# A minibinder against FdhD

The starting design is a helical minibinder of 69 residues, set against the formate dehydrogenase accessory sulfurtransferase FdhD from Chloroflexota.

Target sequence: MDVWLERDIEIPALRIVTSGCSGGTTFEDVLGVHHRVESNLRITPQQVTALMAALSRAAVLYKRAGGMHTAALAEAEDEVRLVCTAEDVGRHNTLDKIAGACLRGGQPMRDRILMTSGRVSSEMVNKVARMGVPIVISPTSPTSLSVQLARAWGITLIGYTRRRSFRVFAAAERIVGDGG

Starting binder: MTSEEFYEKAEENGISEDVADKVFQRAYFLYGLFDDDADEPILSKEELIDLLNKNYGIDKETLKKILGI

The predicted pose of the binder on its target:
């Protein structure tokens, strides 16, 4: 399969206090029993790199003028297709914009792929889980806590995405095909 | 160097995580740093360093050190 499987790590018990108005969450709520993403979505390695390339083309502003984070929600069928994109000075805000646009537009976020231009943090994984998105793709390393949460919540987390390679940190079963 | 090593060096040099992530993105997307299979870069090394210095106020020697270039 790939390198991340040799490094399976049991998620230690943790307590995360959400930023919501109610402060008293149960330990099981925080550990992702209620955040686990269920999806039969499968994509190929070629689709992973094509999705990242599509983000790169859509992110013209930071390629030329810079200064912004970019995220996109996509589907991968015969060809990869961006459903929506968002840019913001705050990387976490890009996900809020995507979620808001999908809600207003009646667009489902389940069974879709999120690509981000920067590093995946634990806060981003939390938002991805709440959005019901099963796959996240990034060009760089995720934080170690984000890997732990993605594993606990069944989110396919892909990093170090390059033109012809990437690394799967969690939920590798969603990546299928003879590419490796 | 890996991007993880870059983040470590950026932190050691007092650069915030948010700024480091933006520096990474420009190096990756405009210069092809961190991607051995990248096509021709959009910016030269000096153009990248000048851009990052202008936009984030990080001195050029620090930028060369943390990016390994």
């Amino acid at each position: 399969m790939d390198v991340w499987l040799e490094r399976d790590i049991e998620i230690p018990a943790l307590r995360i206090v959400t930023s919501g108005c109610s402060g008293g969450t149960t330990f099981e709520d925080v550990l992702g029993v209620h955040h686990r993403v269920e999806s039969n979505l499968r994509i190929t390695p070629q689709q992973v790199t094509a999705l990242m390339a599509a983000l790169s083309r859509a992110a013209v502003l930071y390629k030329r003028a810079g200064g912004m984070h970019t995220a996109a929600l996509a589907e991968a069928e015969d060809e990869v297709r961006l459903v929506c994109t968002a840019e913001d000075v705050g990387r976490h805000n890009t996900l809020d914009k995507i979620a808001g646009a999908c809600l207003r537009g009646g667009q489902p976020m389940r069974d879709r792929i999120l690509m981000t231009s920067g590093r995946v943090s634990s806060e981003m994984v939390n938002k991805v889980a709440r959005m019901g998105v099963p796959i996240v793709i990034s060009p760089t390393s995720p934080t170690s806590l984000s890997v732990q949460l993605a594993r606990a919540w069944g989110i396919t987390l892909i990093g170090y995405t390059r033109r012809r390679s990437f690394r799967v940190f969690a939920a590798a079963e969603r990546i299928v095909g003879d590419g490796g | 160097m890996t991007s993880e090593e870059f983040y470590e060096k950026a932190e050691e040099n007092g650069i915030s995580e948010d700024v480091a992530d933006k520096v990474f993105q420009r190096a990756y997307f405009l210069y092809g740093l961190f991607d051995d299979d990248a096509d021709e870069p959009i910016l030269s090394k000096e153009e990248l360093i000048d851009l990052l210095n202008k936009n984030y106020g990080i001195d050029k020697e620090t930028l060369k050190k943390i990016l390994g270039i």

The binder's second helix supplies most of the interface, laying F24, Y28 and F29 against the target around P139, while E17 and D21 pair with target R91. The first helix meets target R119, T140 and S141, and an acidic loop runs along target R162 to R164.

All structures and binding effects here are computed predictions, not experimental findings. Each variant applies swaps to the template, the best binder so far.

## 1. E17→Q + D18→E + F34→M

In the starting binder, E17 forms a salt bridge with target R91, D18 grazes target H69, and F34's backbone hydrogen-bonds to target R162. The modelled interaction gets much weaker, leaving no reliable placement. Neutralizing E17 may contribute, though it is not tested alone.

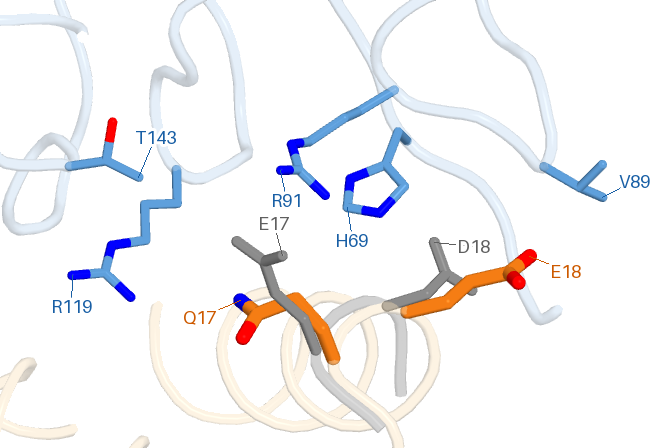
E17→Q and D18→E near target H69 and R91, with old side chains gray, new ones orange and target residues blue. Throughout, dashed lines are the polar contacts of just the one model drawn; the text counts only contacts that most of the models share.

## 2. K22→Y + Q25→L + I42→D

K22 lies against target H69 and bonds to the V89 backbone, Q25 hydrogen-bonds to target H69 and S117, and loop residue I42 brushes target K63 and R64. These swaps are predicted to impair binding severely. Their position is unresolved, but leucine cannot make Q25's side-chain hydrogen bonds, a plausible cost.

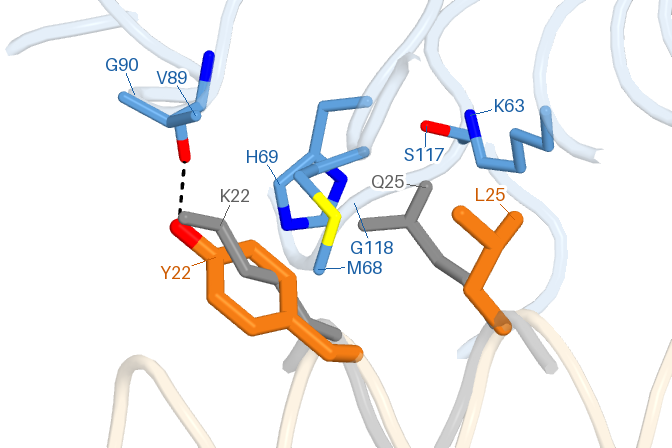
Q25→L and K22→Y beside target H69, V89 and S117.

## 3. K22→Q + A27→V + D37→E

K22 meets target H69 and V89, A27 has no lasting contact, and D37 engages target R163 and R164. The complex is predicted to be greatly destabilized, with no dependable arrangement. Glutamate keeps D37's charge, so the longer reach or either other swap could be responsible.

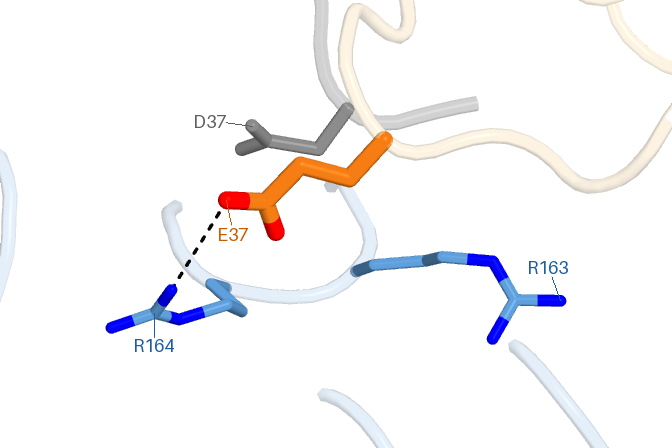
D37→E beside target R163 and R164.

## 4. D21→N + F34→L

D21 pairs with target R91 and bonds to the R119 backbone, while F34's backbone holds target R162. Predicted binding deteriorates sharply, and the binder's location becomes uncertain. Asparagine has aspartate's shape without its charge, so losing the salt bridge is one likely factor.

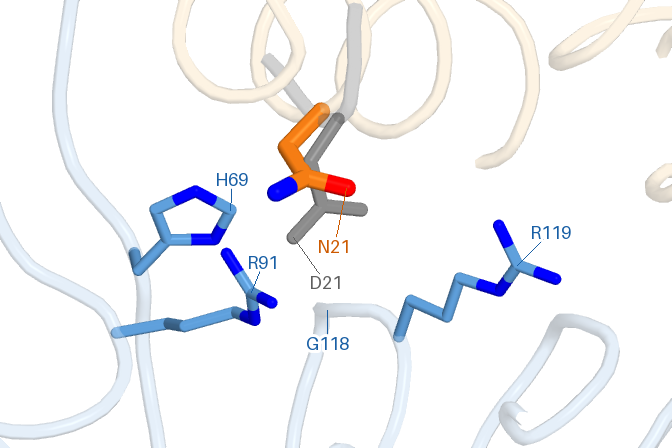
D21→N near target R91, G118 and R119.

## 5. E17→Y + Q25→S + F29→H

E17 pairs with target R91, Q25 bonds to target H69 and S117, and F29 nestles among target M52, S56, Y62, S117 and P139. The modelled interaction weakens drastically. No trustworthy structure emerges, though serine may be too short and histidine too polar for these sites.

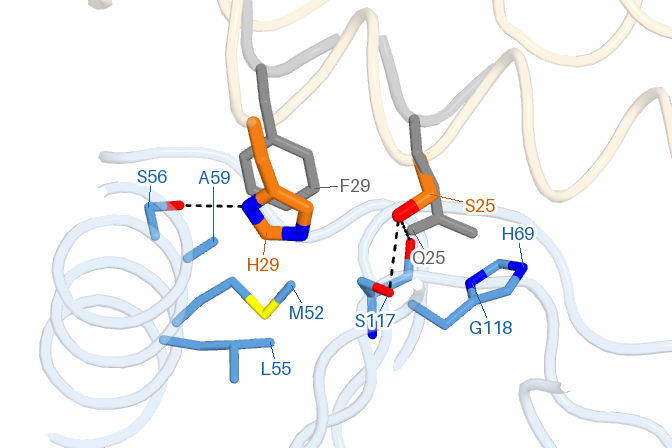
F29→H and Q25→S among target M52, S56, H69 and S117.

## 6. E4→S + Y7→D

On the first helix, E4 pairs with target R119 and bonds to S141, while Y7 covers target R119 and bonds to T140. The swaps are predicted to destabilize the complex greatly, leaving it ill-defined. Removing both a salt bridge and an aromatic surface probably loosens this helix's hold.

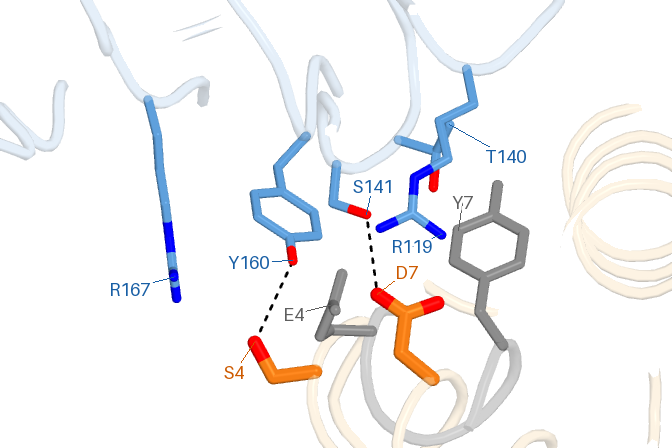
Y7→D and E4→S facing target R119, T140 and S141.

## 7. F24→Y + F29→V + F34→V

F24 rests on target P139 and T140, F29 fills the site around target M52 and S56, and F34 meets target R162. Binding is predicted to suffer heavily, with no settled placement. Valine may underfill F29's site, although the three swaps cannot be separated.

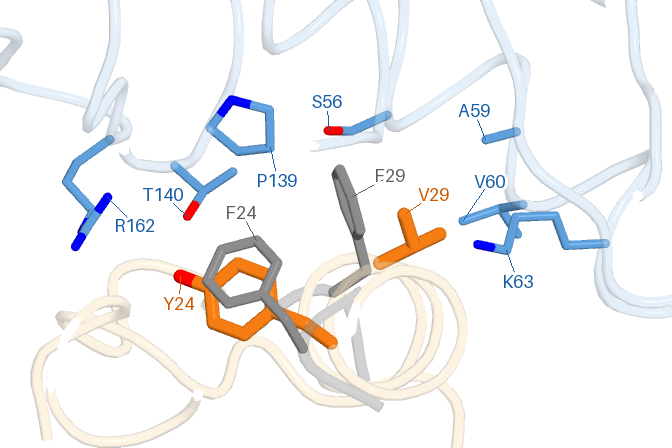
F29→V and F24→Y near target S56, A59, P139 and T140.

## 8. K22→Q + R26→Y + L30→F

Along the second helix, K22 meets target H69 and V89, R26 bonds to the target backbone at A65 and G66, and L30 touches target K63. The modelled interaction gets stronger, and this variant becomes the template.

Q22 hydrogen-bonds to target K63, H69 and the G67 backbone. Y26 leans against target K63, and F30 spreads over target V60, K63 and R64. Shedding positive charges beside a basic patch probably helps, as may laying rings along its long side chains. K22→Q also appears in variant 3, so it does not guarantee a gain.

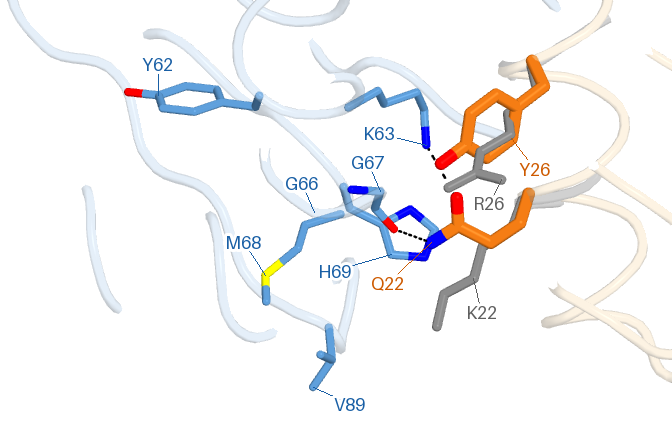
K22→Q and R26→Y around target K63, G67 and H69.

## 9. Y26→R + Y28→F + D37→S + D39→I

Y26 touches target K63, and Y28 rests on target P139 while bonding to the T161 backbone. D37 lies along target R163 and R164, and D39 pairs with R163. A large loss of binding is predicted, with no clear docking position. Losing Y28's hydroxyl and shifting charge toward positive could both hurt.

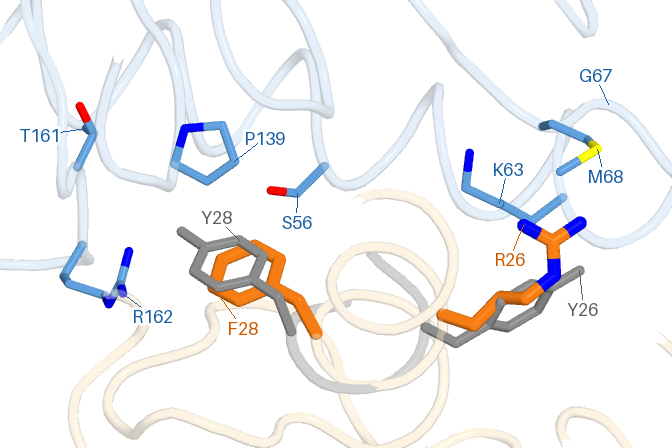
Y28→F and Y26→R near target K63, P139 and T161.

## 10. E17→L + D18→E + F30→A

E17 pairs with target R91, which D18 only skims, and F30 covers target V60, K63 and R64. The modelled complex becomes far less stable and cannot be placed reliably. Alanine presumably leaves F30's patch bare, while leucine cannot form a salt bridge.

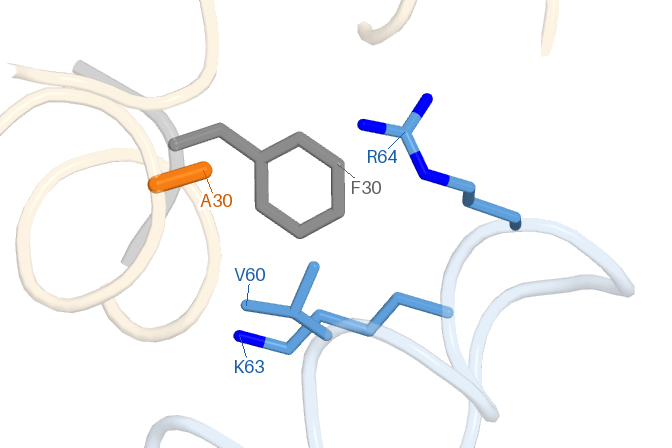
F30→A opposite target V60, K63 and R64.

## 11. E17→Q + Q22→R

E17 pairs with target R91, and Q22 bonds to target K63, G67 and H69. Together the swaps are predicted to impair binding badly. The geometry is uncertain, but both make the binder more positive near basic residues, which suggests an electrostatic penalty.

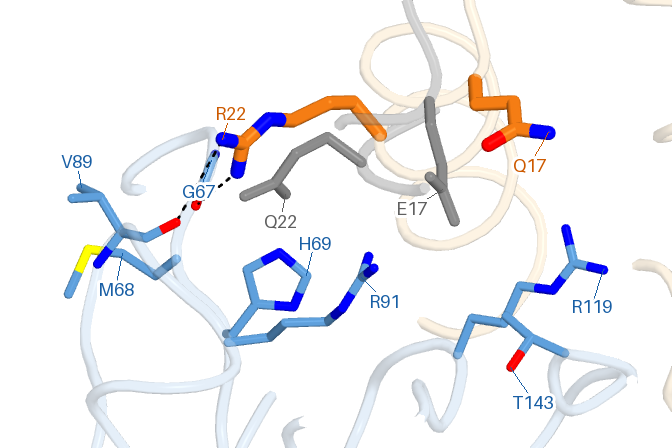
Q22→R and E17→Q near target G67, H69 and R91.

## 12. Y7→S + F29→N + D39→L + I42→V

Y7 meets target R119 and T140, and F29 sits among target M52, S56, A59 and S117. D39 pairs with target R163, and I42 touches target V60. The modelled interaction is far weaker, with no credible arrangement. Losing two rings and an acid probably removes several supports at once.

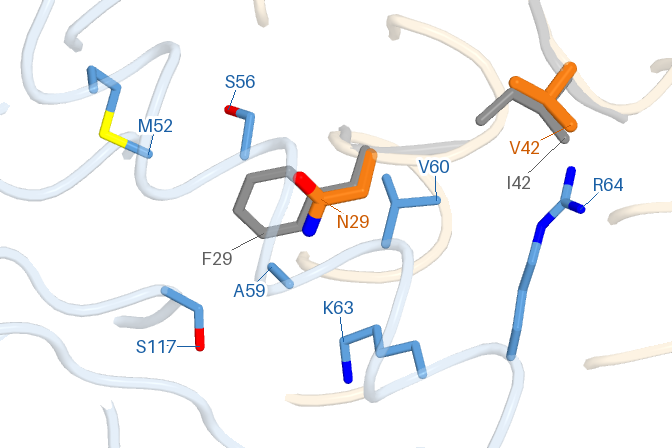
F29→N and I42→V, overlaid on the template's pose, near target M52, S56 and V60.

## 13. T2→D + A10→L + E40→D + N55→R

None of these binder residues touches the target consistently. The swaps are predicted to stabilize the complex, and all are carried forward.

Of the new residues, only D2 makes contact, against target Y160. Elsewhere, binder Q22 and Q25 gain hydrogen bonds to the target's M68 backbone, while Y7 lets go of target R119 and T140. A small reseating of the binder may explain the gain, but no single swap can be credited.

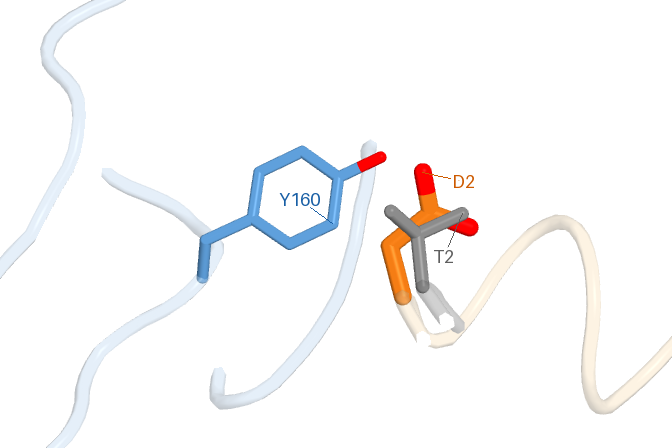
T2→D beside target Y160.

## 14. D2→Y + Q22→I + Q25→T + F29→I

Binder D2 touches target Y160, both glutamines bond to target K63 and M68, and F29 occupies the site by target M52. Predicted binding falls steeply, and the placement is unresolved. The branched replacements probably reproduce neither the glutamines' hydrogen bonds nor the ring's fit, and they favor helices less.

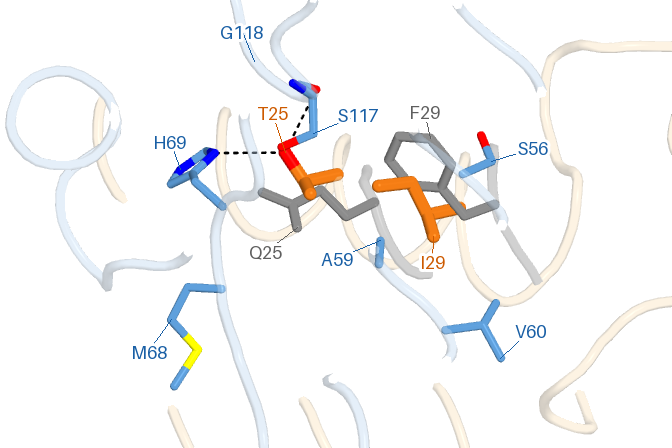
F29→I and Q25→T near target S56, M68 and H69.

## 15. F6→L + E8→K

Both residues belong to the first helix and lack persistent target contacts. The pair is predicted to improve binding and joins the template. L6 and K8 also stay clear of the target, so the contacts do not explain the gain.

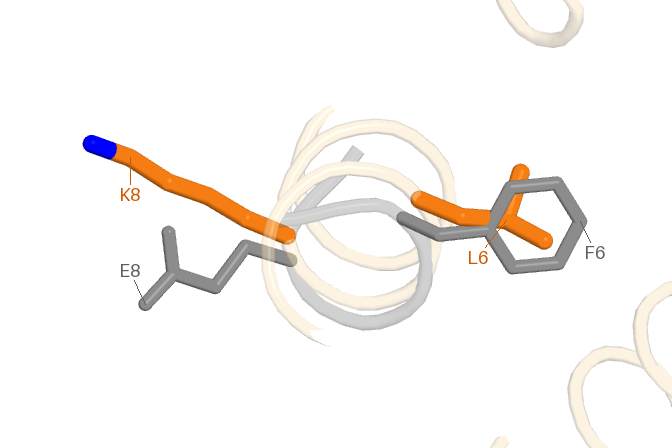
E8→K and F6→L, with no target residue close enough to draw.

## 16. D2→E + F24→L + F34→V + D37→E

Binder D2 grazes target Y160 and R162, F24 covers target P139 and T140, F34 lies against target R162, and D37 pairs with target R164. The modelled interaction weakens greatly, leaving no convincing structure. Charge is preserved, which points to shape, perhaps the loss of the flat rings.

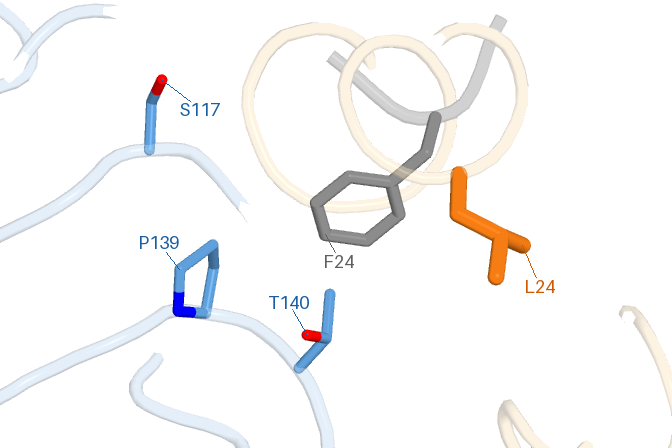
F24→L beside target P139 and T140.

## 17. D21→L + D35→E + R55→H

D21 touches target H69 and pairs with R91, D35 lies along target R162 and R163, and R55 has no regular contact. This combination is predicted to destabilize the complex substantially.

E35 keeps the aspartate's contacts and H55 makes none, but L21 only skims target H69, R91 and R119. Binder Y7 returns to target R119 and T140, while Q25 gains contact with target S117 and loses its bond to M68. The missing salt bridge is the likeliest cause, consistent with variant 4.

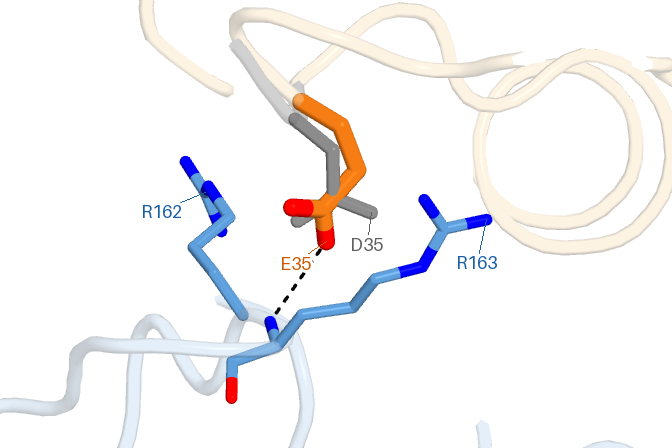
D35→E beside target R162 and R163.

## The resulting design

Variant 15 is the best overall, with a confidently modelled interface and much better predicted binding than the start. It carries T2→D + F6→L + E8→K + A10→L + K22→Q + R26→Y + L30→F + E40→D + N55→R.

Final binder: MDSEELYKKLEENGISEDVADQVFQYAYFFYGLFDDDADDPILSKEELIDLLNKRYGIDKETLKKILGI

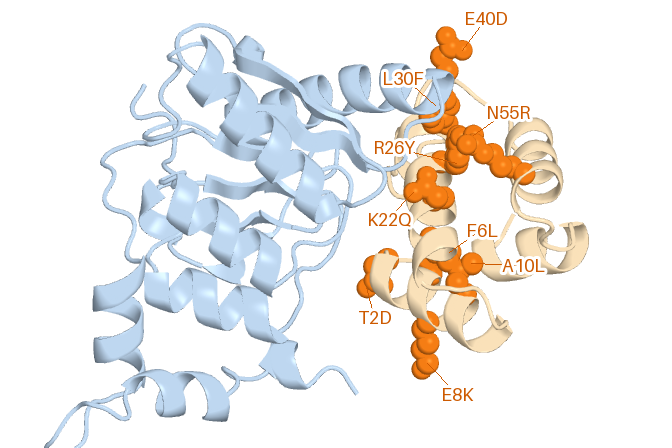
The final complex, with the target pale blue, the binder pale orange and side chains that differ from the start as orange spheres.

## What the target favors

Because swaps always come in groups, preferences at single positions are inferences. The predictions favor an aromatic face on the binder's second helix: F24 and Y28 at target P139, F29 among target M52, S56 and A59, and Y26 and F30 around target K63. Beside them, glutamines at 22 and 25 suit target K63 and the M68 backbone.

Around this core, the models favor acids opposite the target's arginines: E4 at R119, D21 at R91, D37 at R164 and D39 at R163. Binder F34 and D35 hold the neighboring stretch at target R162.

The predictions argue against neutralizing these acids, shrinking the rings, replacing the glutamines with hydrophobic or short residues, and returning positive charge to positions 22 and 26.